Side-chain chemistry of a minibinder for an Xre/MbcA/ParS-like antitoxin domain

A surface that mixes exposed tryptophans with charged side chains poses a double problem: a binder must cover the nonpolar rings while accommodating polar groups that would otherwise face water. The Antitoxin Xre/MbcA/ParS-like toxin-binding domain-containing protein of Actinomycetes presents such a site, here to a 72-residue minibinder. All the structures and binding effects described are computed predictions, not measurements.

The target sequence is: MTTLAPEDPQRRQEEQAANLLKDLFGSKIDALVRGGVKVSVITKPETVIQDIVDRLGVTKSPWADIVGPCYTSGSLQRELGVERGAVSRAVKEFRALRLPTADGRNLYPAFQVRNRQLVPGLKEVLTVLQSGIDDPWTWAQWLNTPLADENGEDQPRAIDLLANGDLETVLVEARHDAAAWAA

The starting binder is: EELVRLDSGPADAPAEATEEDREEFARLMEEFKSEGSKKKILKLVEKYLLQNADKDSYRRLLVLVYEEFASR

Backbone model:
């Protein structure tokens, strides 16, 4: 999704379209209530709204495709079968990757989990990347972006190489890129 | 376990791509134009950007690569 500048005519058009949708949606809800529908049975309205947004089929954020599906803190804890607090410790120790989002959530890319375990070698790689840039979103994109060969053919992602035990190949690339970022 | 899709990006969201960013992206697409298919060109541009972008522009430029790849 492309963010438009405030003075851009396209931004004004998008704001107007969004306001129209909000108004029409509100009018439909009002009509349902006037007609006797018990909207209060919706106990998790955030989930309902998310389902509606998903069904609109519009591009939401390029980061959804860049990073892929994610766990929440609770679902990651259950997936790994670990005690309360273990996920937070893994993040602090660079064994897991956490993404703080603009909508106030902490999400954990699913690509770092294999066979109900965090991929080995994450600590080594994330420590190297952190020396170049201290930004978990950059680390997520880096891990999930296929490494190109000299011909530009599809290659395994760095996270796939890690999961297959090829730590040294990933570290060579991580050191090169982190050094470039630090320059 | 239940998985969710990202609805938004970084909490400290970068600024939109600048005119300079878009010019650099266009230059790279043209520089690699002879390498073959659009997919191959974009993979080469991704690799180049991962290795050469400064810290301030890195995320903006890679988002441009991704958007162009998705545009088909």
């Amino acid at each position: 999704m492309t963010t438009l500048a405030p003075e851009d005519p396209q931004r004004r058009q998008e704001e107007q379209a969004a306001n129209l949708l909000k108004d029409l949606f509100g009018s439909k809800i009002d009509a349902l209530v006037r007609g006797g529908v018990k909207v209060s049975v919706i106990t998790k309205p955030e989930t309902v709204i998310q389902d509606i947004v998903d069904r609109l089929g519009v591009t939401k954020s390029p980061w959804a495709d860049i990073v892929g599906p994610c766990y929440t803190s609770g679902s990651l804890q259950r997936e790994l079968g670990v005690e309360r607090g273990a996920v937070s410790r893994a993040v602090k120790e660079f064994r897991a990757l956490r993404l703080p989002t603009a909508d106030g959530r902490n999400l954990y890319p699913a690509f770092q989990v294999r066979n109900r375990q965090l991929v080995p070698g994450l600590k080594e790689v994330l420590t190297v990347l952190q020396s170049g840039i201290d930004d978990p979103w950059t680390w997520a994109q880096w891990l999930n972006t296929p490494l190109a060969d000299e011909n530009g053919e599809d290659q395994p992602r760095a996270i796939d190489l890690l999961a297959n035990g090829d730590l040294e190949t990933v570290l060579v690339e991580a050191r090169h890129d982190a050094a470039a970022w630090a320059a | 376990e239940e998985l969710v899709r990202l609805d938004s990006g970084p909490a400290d969201a970068p600024a939109e791509a600048t005119e300079e960013d878009r010019e650099e992206f266009a230059r790279l697409m043209e520089e690699f134009k002879s390498e073959g298919s659009k997919k191959k060109i974009l993979k080469l541009v991704e690799k180049y950007l991962l290795q050469n972008a400064d810290k301030d522009s890195y995320r903006r430029l890679l988002v441009l690569v991704y958007e162009e790849f998705a545009s088909r």

The binder lays its N-terminal loop across the target and adds contacts from its second and third helices. Each step makes two mutations in the incumbent, the best binder so far.

Step 1 combines p.Ser8Asn and p.Gly9Ala. Ser8 hydrogen-bonds to target Asp103, and the Gly9 backbone to that of target Ala102. The pair is predicted to be harmful. No reliable bound structure emerges, but the loop may need glycine's small size or flexibility.

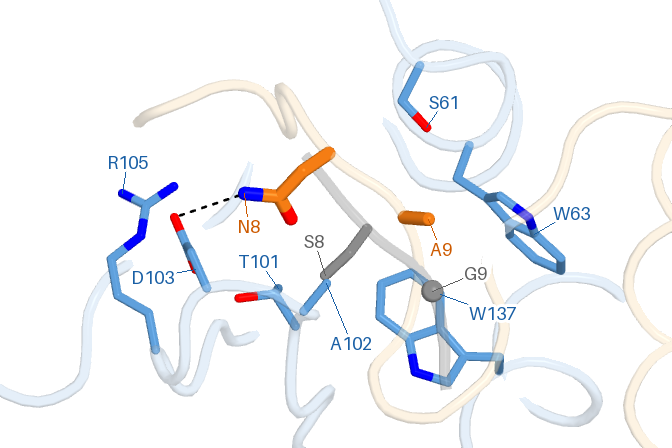
Mutations p.Ser8Asn and p.Gly9Ala near target Trp63, Ala102 and Asp103, with old side chains gray, new ones orange and target residues blue. Dashes in these pictures mark polar contacts in a single prediction; the discussion ignores those that don't recur across predictions.

In step 2, p.Gly9Ile accompanies p.Leu50Asn, at a leucine whose backbone hydrogen-bonds to target Trp181. The variant scores below the incumbent and again cannot be placed with confidence. Both steps remove Gly9, which implicates it without isolating it.

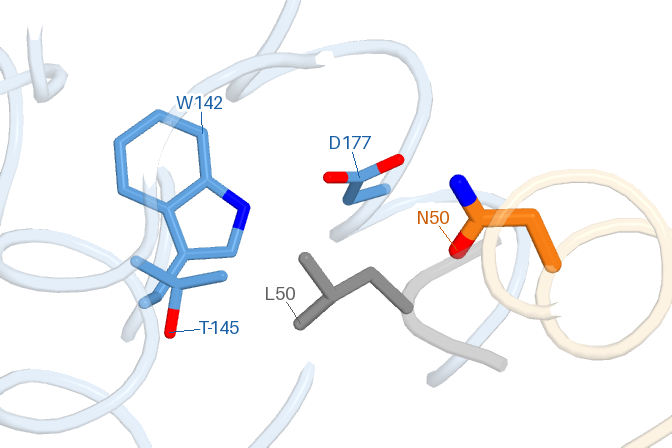
Mutation p.Leu50Asn laid onto the earlier pose, near target Trp142, Thr145 and Asp177.

Step 3 introduces p.Ala11Thr and p.Lys39Gly. Ala11 shares a backbone hydrogen bond with target Pro100, while Lys39 forms a salt bridge with target Asp154. The change is predicted to be harmless. Thr11 rests against target Pro100 and Thr101 without that bond, and Gly39 has no lasting contact, so neither original interaction appears essential.

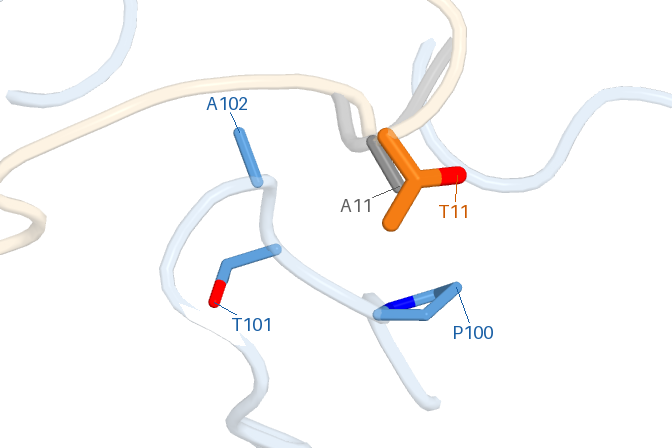
Mutation p.Ala11Thr beside target Pro100, Thr101 and Ala102.

Step 4 makes p.Leu6Ile and p.Glu16Val. Leu6 occupies a hydrophobic patch formed by target Trp63, Ala64, Val67, Cys70, Leu107 and Trp137; loop residue Glu16 has no regular partner. The result scores about level with the incumbent. Ile6 reaches the whole patch except Leu107, suggesting that either branching pattern fits.

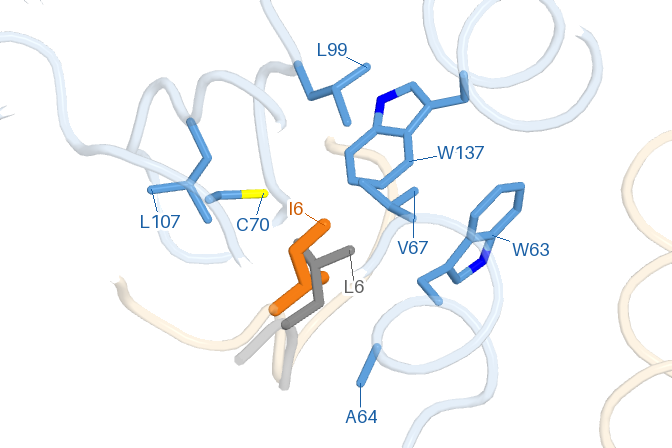
Mutation p.Leu6Ile among target Trp63, Val67, Cys70, Leu107 and Trp137.

Step 5 alters the same leucine with p.Leu6Phe and adds p.Lys43Arg, at a lysine that touches target Pro146 and pairs with target Asp154. Predicted binding is essentially unchanged. Phe6 covers the same patch, and Arg43 keeps the salt bridge while reaching target Ala148. Preserving hydrophobicity and charge seems sufficient here.

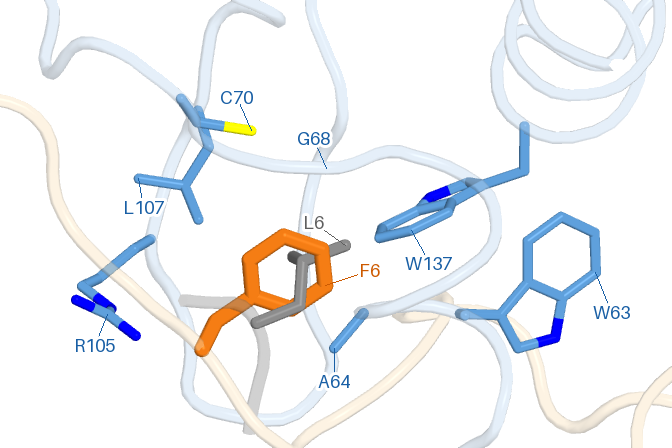
Mutation p.Leu6Phe among target Trp63, Cys70, Leu107 and Trp137.

Step 6 couples p.Leu6Ile with p.Asp7Ser. Asp7 hydrogen-bonds to target Gln50 but lies near another carboxylate, target Asp103. The pair is predicted to strengthen binding greatly and becomes the incumbent. Ile6 stays in its patch, Ser7 only grazes the target, and binder Ser8 exchanges its hydrogen bonds to target Asp103 for packing. Because the step 4 variant also had Ile6 and gained nothing, relief of repulsion at position 7 is the likelier cause.

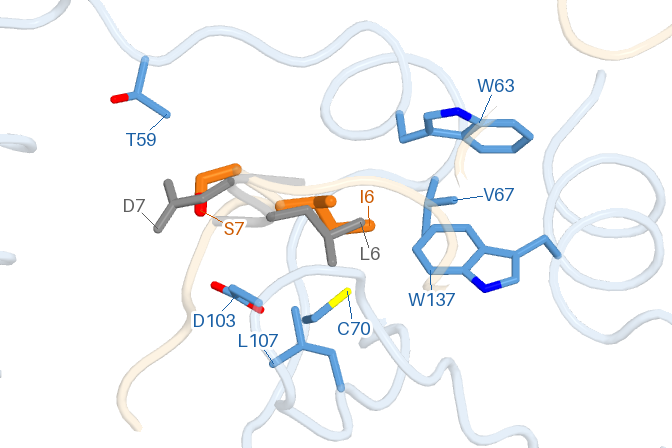
Mutations p.Leu6Ile and p.Asp7Ser near target Trp63, Asp103 and Trp137.

Step 7 reverses two charges through p.Glu1Arg and p.Glu46Arg. Glu1 lies against target Tyr71 and Glu79 and forms a salt bridge with target Arg78; Glu46, in the second helix, skims target Gln141 and Thr145. This design scores below the incumbent. Arg46 meets target Thr145, but Arg1 disengages, possibly repelled by target Arg78.

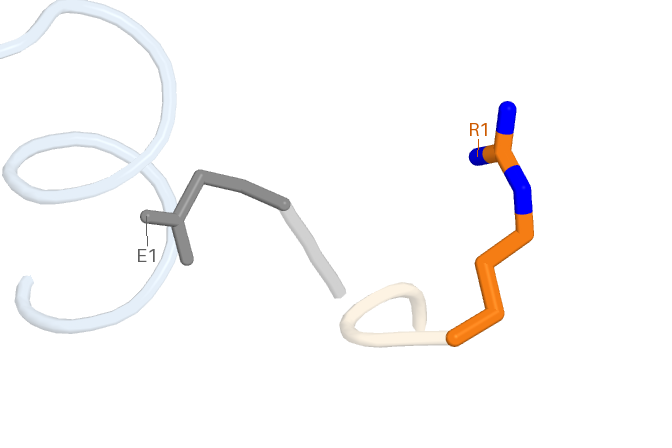
Mutation p.Glu1Arg, with the old binder laid onto the new pose and no target residue near enough to draw.

Step 8 joins p.Glu16Trp, at the unengaged loop position, to p.Tyr66Met, at a third-helix tyrosine resting on target Asp65 and Ile66. Binding is predicted to weaken sharply. Trp16 finds no partner, Met66 touches target Pro62 and Ile66, and the binder shifts, losing contacts with target Trp142 and Trp181. The tyrosine ring may help to seat the helices, although either mutation could be responsible.

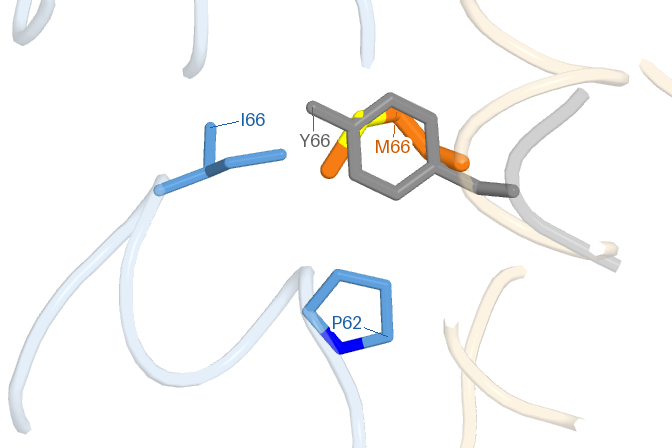
Mutation p.Tyr66Met near target Pro62 and Ile66, with the old binder laid onto the new pose.

In step 9 the mutations are p.Val4Leu and p.Leu50Phe. Val4 sits against target Cys70, Thr72 and Leu107, and Leu50 against target Gln141, Trp142 and Thr145. Together they are predicted to be very harmful. Leu4 keeps the backbone hydrogen bond to target Cys70, but its side chain moves toward target Asp54 and Arg55, while Phe50 trades its backbone bond to target Trp181 for packing. Extra bulk probably fits poorly at one or both sites.

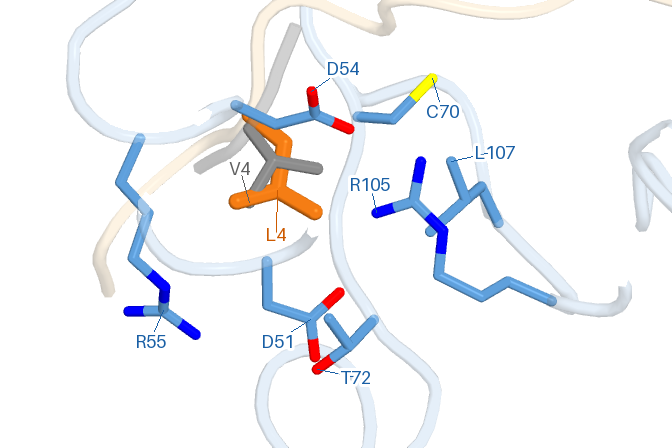
Mutation p.Val4Leu among target Asp54, Arg55, Cys70, Thr72 and Leu107.

Step 10 brings p.Glu2Ser and p.Glu16Leu; of these glutamates, only Glu2 brushes the target, at Tyr71 and Ser75. The variant scores far below the incumbent. The Ser2 backbone bonds to target Ser75, Leu16 stays free, and binder Leu50 loses contacts with target Trp142 and Trp181. The local contacts do not explain so large a loss.

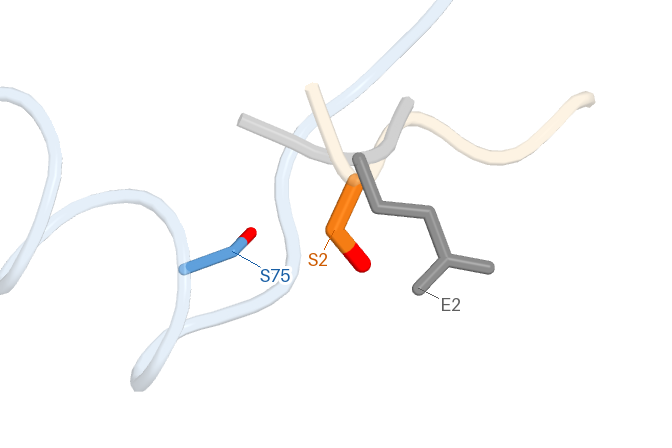
Mutation p.Glu2Ser beside target Ser75.

Step 11 replaces the partner of target Arg78 through p.Glu1Ile, and a lysine without stable contacts through p.Lys40Ile. These are predicted to weaken binding. Ile1 still lies against target Tyr71 and Arg78 but cannot form a salt bridge, and Ile40 meets target Asp149. Nonpolar groups may be poorly suited to such charged surroundings.

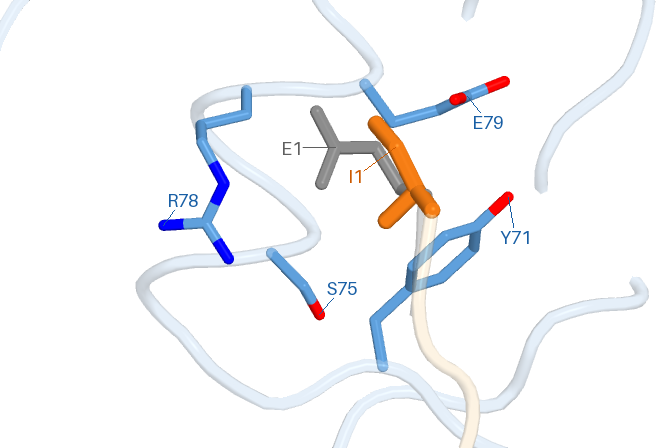
Mutation p.Glu1Ile near target Tyr71, Ser75, Arg78 and Glu79.

Step 12 comprises p.Glu16Arg and p.Arg59Glu. From the third helix, Arg59 leans on target Trp63 and forms a salt bridge with target Asp135. The exchange is predicted to be strongly harmful. Arg16 engages nothing, and Glu59 keeps the tryptophan contact but now faces a like charge, a plausible source of the penalty.

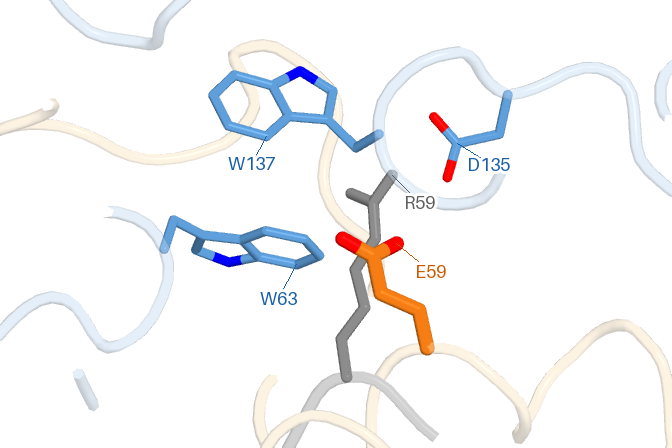
Mutation p.Arg59Glu near target Trp63, Asp135 and Trp137.

Step 13 applies p.Leu3Thr and p.Glu16Tyr. Leu3 covers target Pro69, Cys70, Tyr71 and Ala110. The design scores far below the incumbent. Tyr16 touches target Glu14, while Thr3 no longer reaches target Ala110, probably being too short and polar for this surface. Still, steps 8, 10, 12 and 13 all remove Glu16, so it may contribute, despite the tolerated valine of step 4.

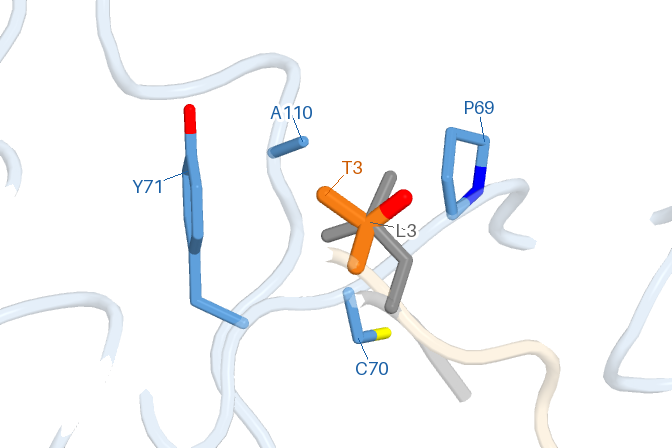
Mutation p.Leu3Thr against target Pro69, Cys70, Tyr71 and Ala110.

Step 14 returns leucine to the hydrophobic patch with p.Ile6Leu and adds p.Ser8Gly, at a serine touching target Ala102 and Asp103. Weaker binding is predicted. Leu6 regains target Leu107, and the Gly8 backbone bonds to target Ser61. Since leucine and isoleucine behave alike in step 4, a looser loop at Gly8 is the more likely explanation.

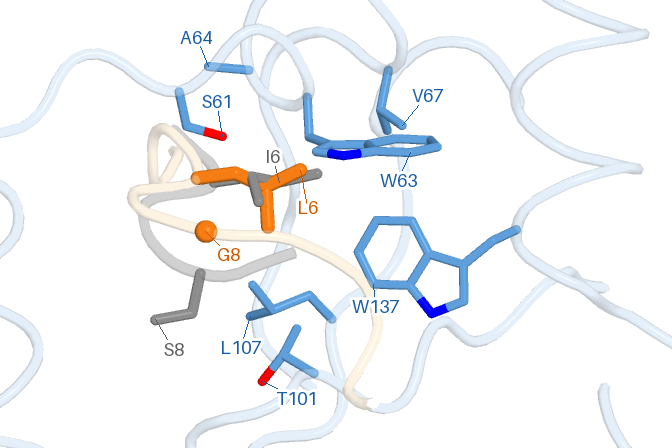
Mutations p.Ile6Leu and p.Ser8Gly near target Ser61, Trp63, Leu107 and Trp137.

Step 15 tests p.Ser7Ala with p.Lys43Glu. Ser7 lightly contacts target Thr59, Ser61 and Asp103, while Lys43 has no persistent partner in this incumbent. The pair is predicted to be very harmful. Ala7 makes only glancing contact, and Glu43 approaches target Asp149. Either the missing hydroxyl or the new carboxylate beside an acidic loop could account for this.

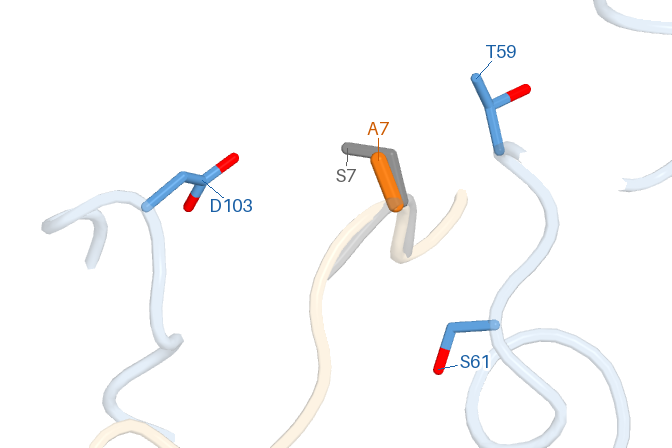
Mutation p.Ser7Ala near target Thr59, Ser61 and Asp103.

Step 16 makes p.Glu1Asp, at the salt bridge to target Arg78, and p.Glu46Tyr, at the glutamate skimming target Gln141 and Thr145. The variant scores above the incumbent and replaces it. Asp1 gives up the bridge and hydrogen-bonds to the backbone of target Glu79. Tyr46 hydrogen-bonds to target Gln141 and lies against target Thr145. A ring bearing a hydroxyl plausibly suits this neutral polar surface, but the two contributions cannot be separated.

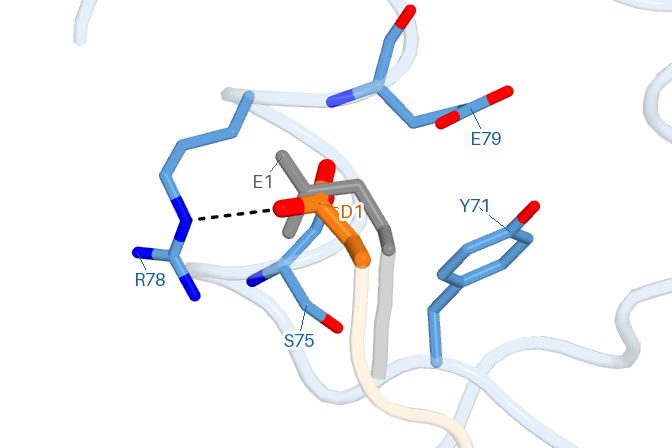
Mutation p.Glu1Asp near target Tyr71, Ser75, Arg78 and Glu79.

Step 17 pairs p.Ser7Asp, at the serine loosely adjoining target Asp103, with p.Lys55Arg, at a loop lysine resting on target Ile133 and Trp181. They are predicted to weaken binding greatly. Arg55 loses those contacts, and Asp7 again brings negative charge near target Asp103. This agrees with the repulsion inferred in step 6, though Arg55 may share the blame.

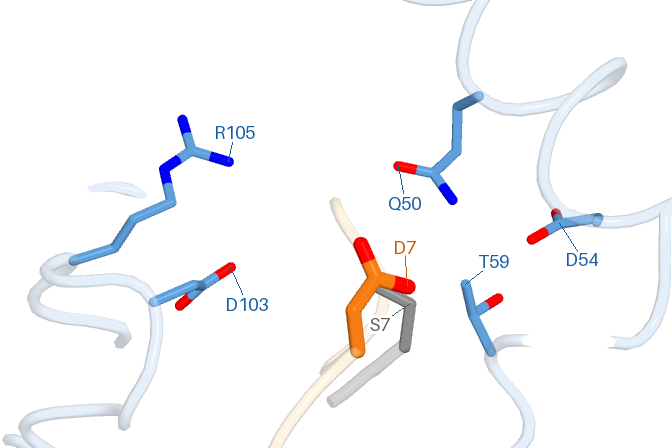
Mutation p.Ser7Asp among target Gln50, Asp54, Asp103 and Arg105.

The best design overall is that of step 16, carrying p.Glu1Asp, p.Leu6Ile, p.Asp7Ser and p.Glu46Tyr. It scores far above the starting binder, and its interface is predicted with confidence.

Its sequence is: DELVRISSGPADAPAEATEEDREEFARLMEEFKSEGSKKKILKLVYKYLLQNADKDSYRRLLVLVYEEFASR

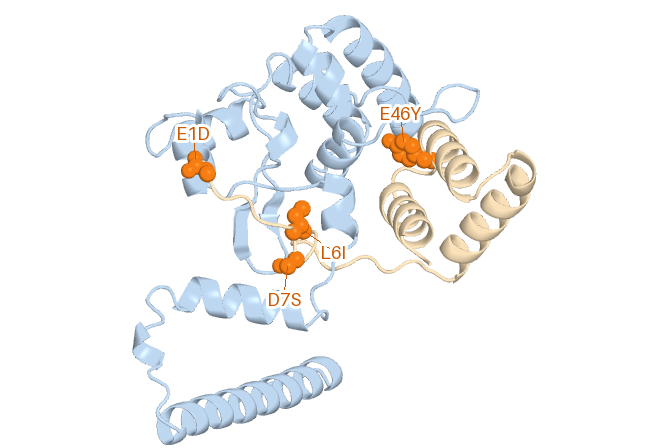
The final complex, with the target pale blue, the binder pale orange and side chains that differ from the start as orange spheres.

The predictions favor an extended binder loop whose backbone, at positions 4 and 9, bonds to target Cys70 and Ala102. Along it they prefer an acidic residue at 1, leucine at 3, compact valine at 4, a sizeable hydrophobe at 6 against target Trp63 and Trp137, serines at 7 and 8, and glycine at 9. Elsewhere in the binder they favor Tyr46 near target Gln141, Lys55 on target Ile133 and Trp181, Arg59 opposite target Asp135, and Tyr66 on target Ile66.

Because the mutations come in pairs, these preferences remain inferences. The most consistent warning is against carboxylates near the target's aspartates, as at binder positions 7, 43 and 59. The predictions also counsel caution in replacing binder Leu50, or Glu2 and Glu16, even though those glutamates make little contact with the target.